# Editing a minibinder against a Methanothermobacter protein

The target is a predicted demethylmenaquinone methyltransferase from Methanothermobacter, possibly a single domain of that protein. Its site combines a stretch near the N-terminus, which includes a short strand, with a helical surface bearing both charged and hydrophobic side chains.

Target sequence: MAIKGIKPIERLRSFRSPGDPLRLLSDISAPQVSDALKAVAGINGVIPSIKPVNNLRLCGWAVTASTSSGDWGTSVMAIDAAGKGDVVFIGTDGDDMAVWGELTSKTAMAKGIAGAVVYGSCRDRDALLELDFPVFSRDYVPCAGEPLAEGGLNVTLECDGVRVESGDLIFGDESGVVVVPAEIVPEVVRAAMEIRKKESSIKEKLAEGFTLSEILGLK

Starting binder, 63 residues: DDDDYSDYDPILSKSDDGELYFRFAASDEYYLIDPSLVDFGDPDLARIDILLIAAEKRLELQQ

Predicted starting complex, target first:
């Protein structure tokens, strides 16, 4: 149907493409993403046992893998399945052996993968601290199992009561990791930006000498 | 760059009457944007609002 004089202004990138609307989160923290998720869906998305290995920011789309702690070959299969802007997200059955380390990080990094999250253990921490590739895990151990490649890809994970699906938004910083279900990412991004604005306003009032209880209306 | 864009990207457009529309990049069908759903006072929020409107329309069309 023709609309009189219609002219394009701008092509916007969709949330389901790698890259650009996620740059809108560049000034947003993991606590703000978690607060936004709570505001939108009543969940916090935090997997408390997962901590940053190398204190780098992470934002990308999950490619999930489920494996035993003795099988790092499934991690390699997950790298093969992932692409630019994806986050390899590995669920394991224990912390006793590493399923991720320097070689998997370098391989993923060369492919443009945004980072890795391991619900389990990684190794090679000194090497990981030198890489510009975000890694998050539960623990560190020096040993690894075998490259069995017997696990599953693109499966639902359950991590500390948090459901993780391929395609979910994975956000991380020094505070930890937050998982945002794919279907509500646009709403959560909108809410996170509002939360950032409100917190900036609160910071300005604190600098002016107001107390936090005055600003929030607490007695 | 084709790798940075999707067929589902909305293309924001304006008519002679000043009304805002969008179409998906792979389609010639235009949808009117209700300005009350968009926070034009903040360009980043406005962009997000338009992306949300487009995402909802895409879900409707996929039923």

At the start, the binder's strand 1 pairs backbone to backbone with the target's strand, K7 to R11, and the residues flanking it. The binder's helix 2 lies against the target's helical surface, around L24 and P186 to M193. All structures and binding effects here come from computation, and none has been measured.

## Helix 2 and strand 1

Trial 1 makes D49->G in the binder's helix 2, which would probably compromise binding. D49 forms a salt bridge with target R190, and the variant cannot be placed reliably on the target. Glycine has no side chain to meet the arginine and also tends to weaken helices, so either effect could contribute.

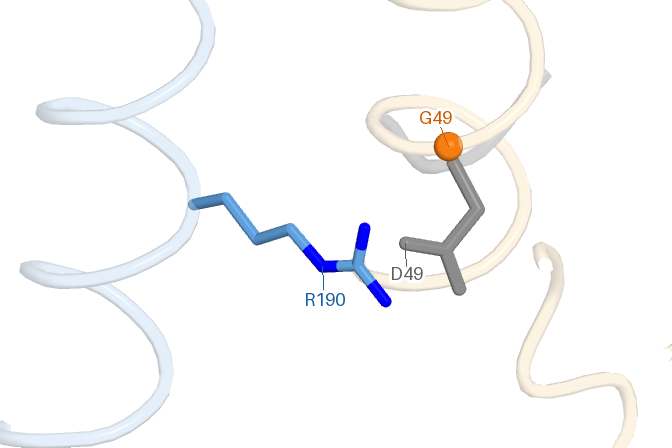
D49->G near target R190, with the old side chain gray, the new one orange and target residues blue. Each close-up shows one of several predicted models, with close polar atoms joined by dashes; the description keeps to bonds found in a majority of the models.

Trial 2 combines L12->S in strand 1 with D39->E in a loop, and the variant is expected to be less able to bind. Binder L12 makes backbone hydrogen bonds with target I9 and E10 and rests its side chain on I9, while binder D39 sits near the like charge of target E194. The variant's placement is uncertain. Serine would give up hydrophobic contact and glutamate would keep the repulsion, but their effects cannot be separated.

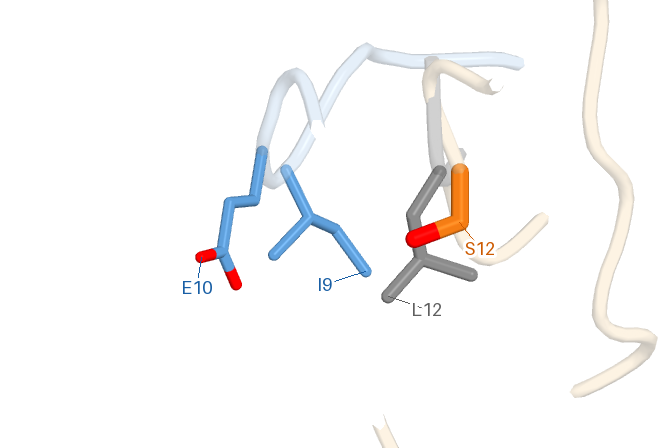
L12->S laid onto the earlier design's pose, with target I9 and E10.

Trial 3 brings K14->Y, R47->Q and L52->I, which together likely make a far looser binder. In strand 1, K14 pairs with the backbone of target K7 and touches I9. In helix 2, R47 forms a salt bridge with target E10, and L52 lies against target P186, E187 and R190. No dependable pose emerges, and no single edit can be blamed.

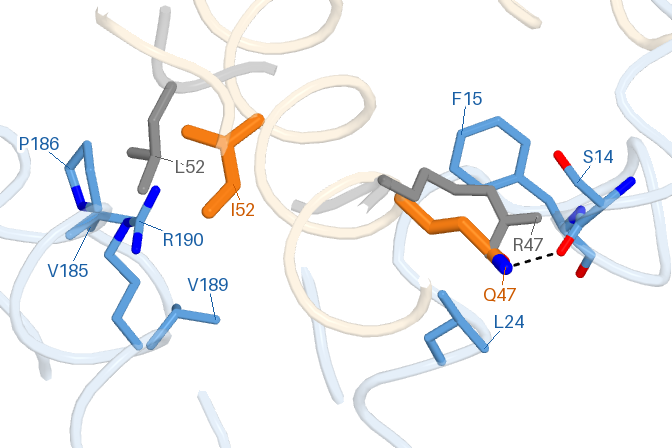
R47->Q and L52->I, with target residues including F15, L24, P186 and R190.

Trial 4 pairs I11->H with D49->E: predicted binding deteriorates sharply. Binder I11, in strand 1, leans on target R11, and D49 pairs with target R190. One edit makes a hydrophobic side chain polar, the other lengthens an acid, and the resulting complex is too uncertain to show which matters more.

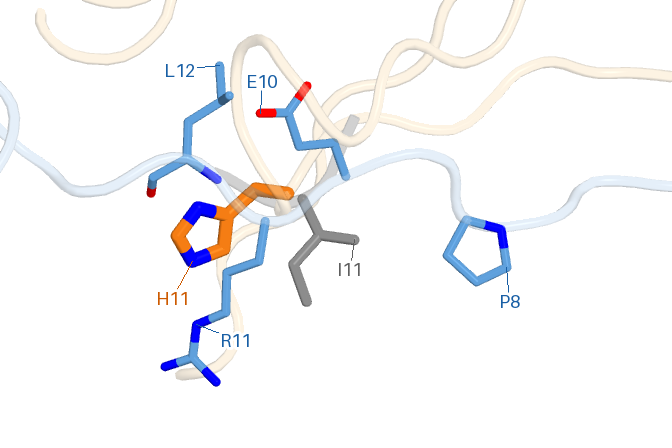
I11->H laid onto the earlier design's pose, with target P8, E10, R11 and L12.

Trial 5 makes I11->N alone, and binding would probably be severely compromised, with no trustworthy pose. Isoleucine is beta-branched, which suits a strand, and it can nestle against the hydrocarbon stem of target R11. Neither asparagine nor histidine does this as well, which could explain both results at this position. The starting binder remains the best design so far.

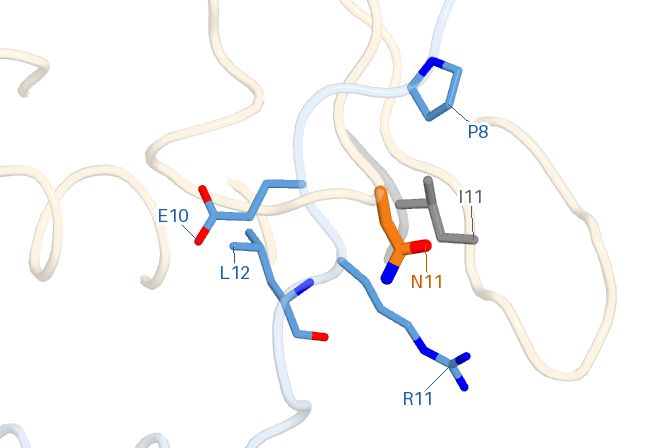
I11->N laid onto the earlier design's pose, with target P8, E10, R11 and L12.

## The helices and their neighbors

Trial 6 introduces Y5->E in helix 1 and A55->K in helix 2, a variant predicted to be better able to bind. Y5 lies against target R11 and R13, whereas E5 finds no lasting partner. A55 has none either, but K55 reaches target E187 with a salt bridge and hydrogen-bonds to the backbone of E183. Binder R47 also switches its salt bridge from target E10 to D20. The lysine is a plausible source of the gain, though it is not tested alone. Both edits are carried forward.

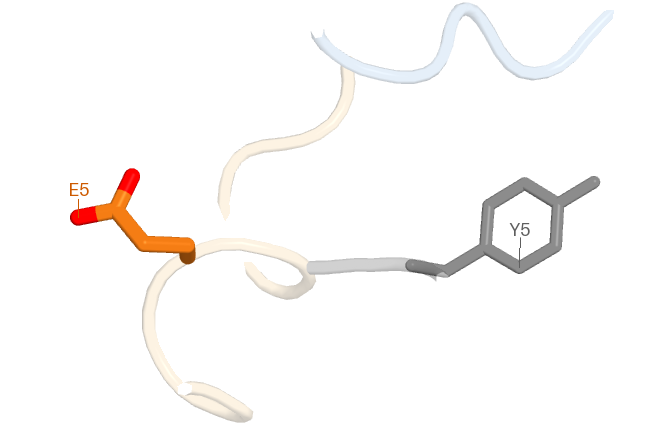
Y5->E, with the old binder laid onto the new pose and no target residue near enough to be drawn.

Trial 7 makes D49->W and L51->I in helix 2, likely giving a looser binder than the best design so far. W49 touches target P186 in place of the salt bridge with R190. I51 keeps the leucine's contact with target L12 but trades F15 for P21 and W61, and the whole binder shifts. The new hydrophobic contacts may not repay the lost charge pair, although either edit could be responsible.

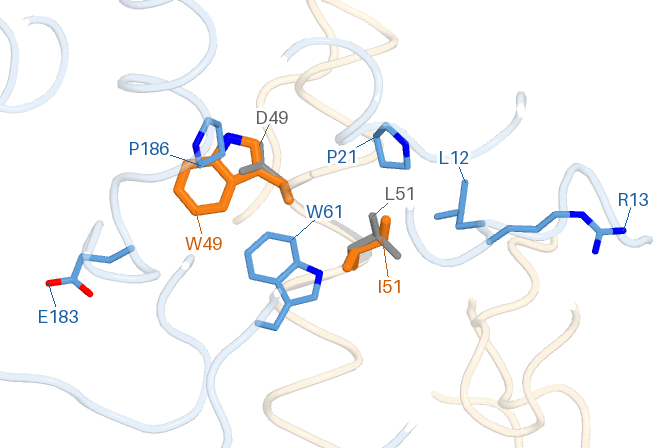
L51->I and D49->W, with the old binder laid onto the new pose, near target L12, P21, W61 and P186.

Trial 8 tests D44->E in helix 2: predicted binding holds about steady. In the best design so far, D44 forms a salt bridge with target R23 and touches L24. The longer E44 meets target M193 instead, while binder R47 returns to target E10. The exchanges seem to balance, and D44 stays.

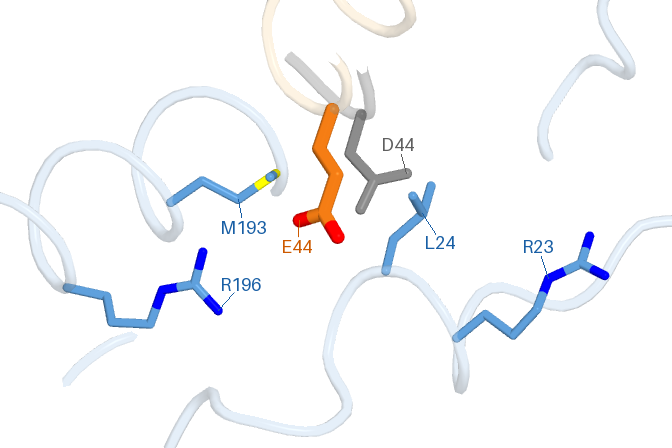
D44->E, with target R23, L24, M193 and R196.

Trial 9 makes D28->E in a loop and L45->T in helix 2, which would probably leave binding essentially untouched. Neither acid at position 28 has a persistent contact with the target. The smaller T45 still meets target R190 but no longer reaches M193, suggesting that this contact is dispensable. Neither edit is kept.

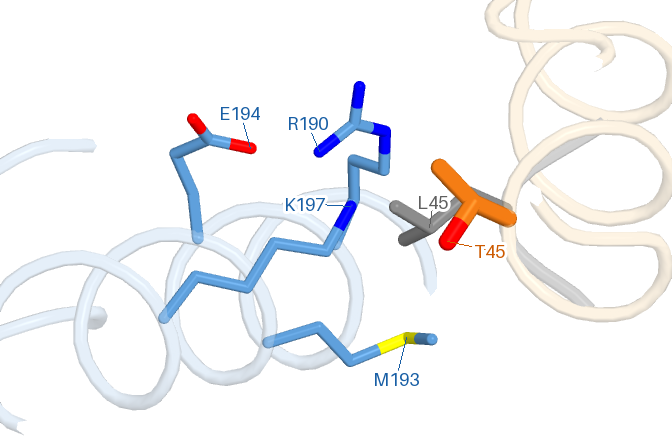
L45->T, with target R190, M193, E194 and K197.

Trial 10 joins S6->M in helix 1 with D9->Y in the following loop, and the variant is predicted to bind less well. M6 preserves the backbone hydrogen bond to target R11 and adds contact with that residue. Y9 spreads over target L12, R13 and S14 but gives up the salt bridge D9 makes with R11. Removing an acid beside target arginines is a plausible cost, though the methionine's share is unknown.

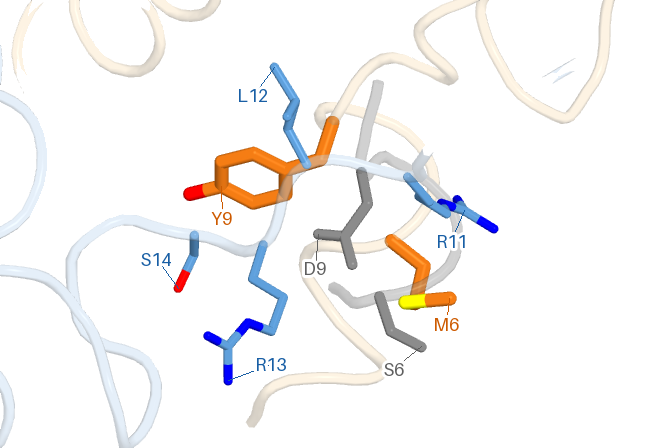
D9->Y and S6->M, with target R11, L12, R13 and S14.

Trial 11 combines S13->K with I48->P, likely producing a far looser binder, and one with no reliable pose. Binder S13, in strand 1, sits against target I6, and binder I48 fits among target F15, R190 and M193. Proline lacks the backbone NH that a helix relies on, so it may distort helix 2. The long, charged lysine could also fit poorly beside target I6.

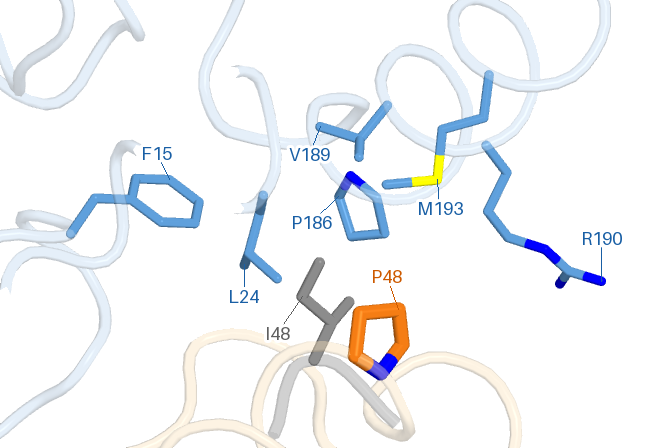
I48->P, with target F15, L24, P186, V189, R190 and M193.

Trial 12 makes D49->E alone: predicted binding deteriorates. The charge is unchanged, yet E49 touches target P186 instead of pairing with R190. Binder D39 picks up a salt bridge to R190, apparently without making up the difference. Taken with the glycine and tryptophan variants, this suggests that position 49 needs both the charge and the short reach of aspartate.

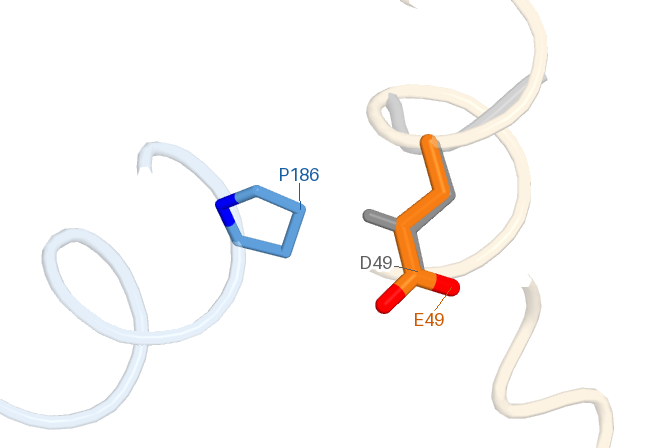
D49->E, with the old binder laid onto the new pose, beside target P186.

## The strands around target I9

Trial 13 makes L20->I in the binder's strand 2, which would probably compromise binding. Both side chains only graze target I9, so the contacts do not explain the result. L20 stays.

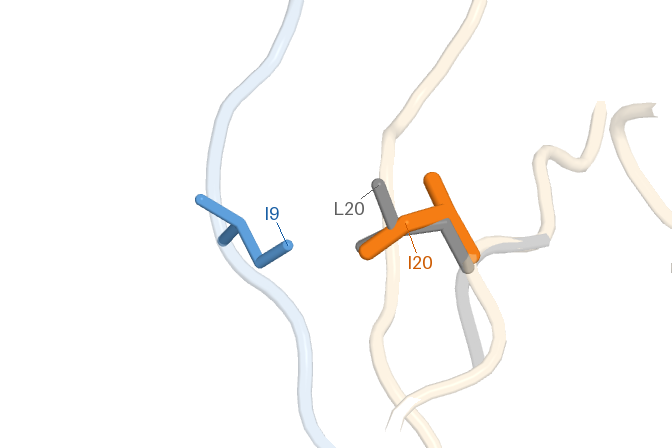
L20->I beside target I9.

Trial 14 makes L12->W in strand 1, a variant expected to be better able to bind. W12 keeps the backbone hydrogen bonds to target I9 and E10 and extends side-chain contact from I9 to target E10 and L12. Elsewhere, binder D42 gains a salt bridge with target K197, and R47 switches from target D20 to E10. The broad ring probably helps by covering more of the target's strand, which serine could not do. This becomes the best design so far.

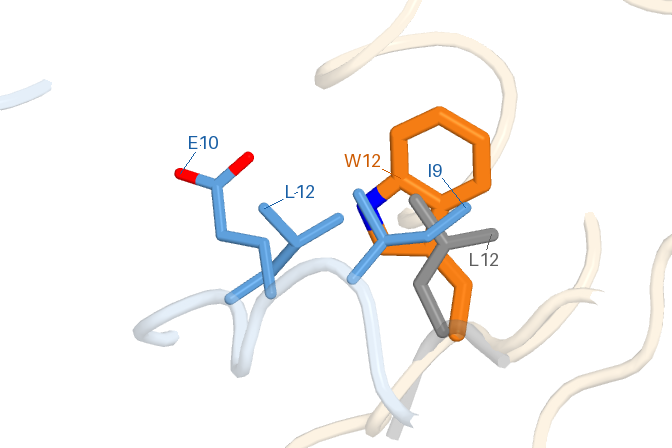
L12->W, with target I9, E10 and L12.

Trial 15 makes W12->L, K14->R and R47->Q, which likely yield a tighter binder than the best design so far. Binder L12 keeps the strand pairing but gives up the ring's extra contacts, and R14 engages target K7 and I9 as the lysine does. Q47 replaces the salt bridge to target E10 with a hydrogen bond to R23, an arginine that may suit a neutral partner better than another positive charge. In helix 1, E5 now touches target R16 and S17, and Y8 gains a backbone hydrogen bond to target S14. No edit can take sole credit, especially as R47->Q also appears in the unfavorable trial 3. All three are kept.

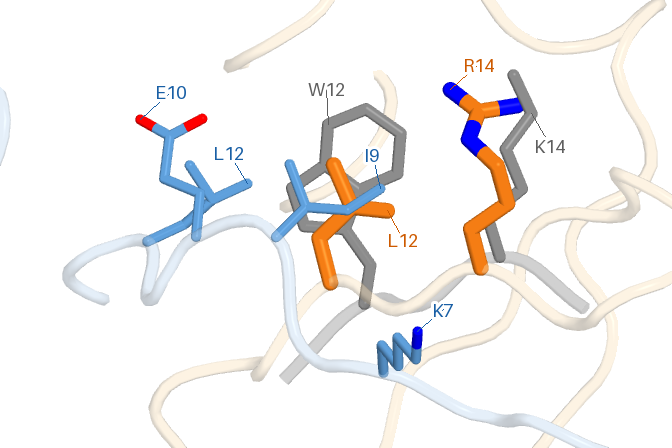
W12->L and K14->R, with target K7, I9, E10 and L12.

## The whole interface

The design from trial 15 is the best overall, carrying Y5->E, K14->R, R47->Q and A55->K relative to the start. It is predicted to bind far better than the starting binder, and its interface is modelled with confidence.

Final binder: DDDDESDYDPILSRSDDGELYFRFAASDEYYLIDPSLVDFGDPDLAQIDILLIAKEKRLELQQ

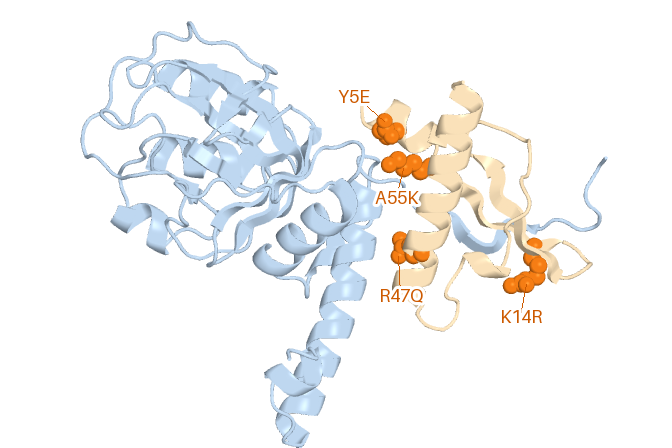
The final complex, with the target pale blue, the binder pale orange and side chains that differ from the start as orange spheres.

## What this target wants

The predictions favor a binder strand that pairs with the target's N-terminal stretch, with isoleucine at binder position 11 against target R11 and a large hydrophobic residue at 12 over target I9. Tryptophan beats leucine there as a single edit, although the best design uses leucine. Aspartate at 9 appears to suit the nearby target arginines.

In helix 2, the clearest predicted preference is for aspartate at 49, paired with target R190. The favored designs also keep hydrophobic side chains at 48 and 52 against the target's P186 to R190 surface. Lysine at 55 near target E187, glutamine at 47 near target R23 and arginine at 14 in strand 1 are supported only in combination with other edits. Positions 28, 44 and 45 tolerate the changes tried.

The predictions argue against polar residues at 11, replacing D49 and, less conclusively, proline at 48. Even conservative edits deserve checking, since D49->E and L20->I are each predicted to weaken binding.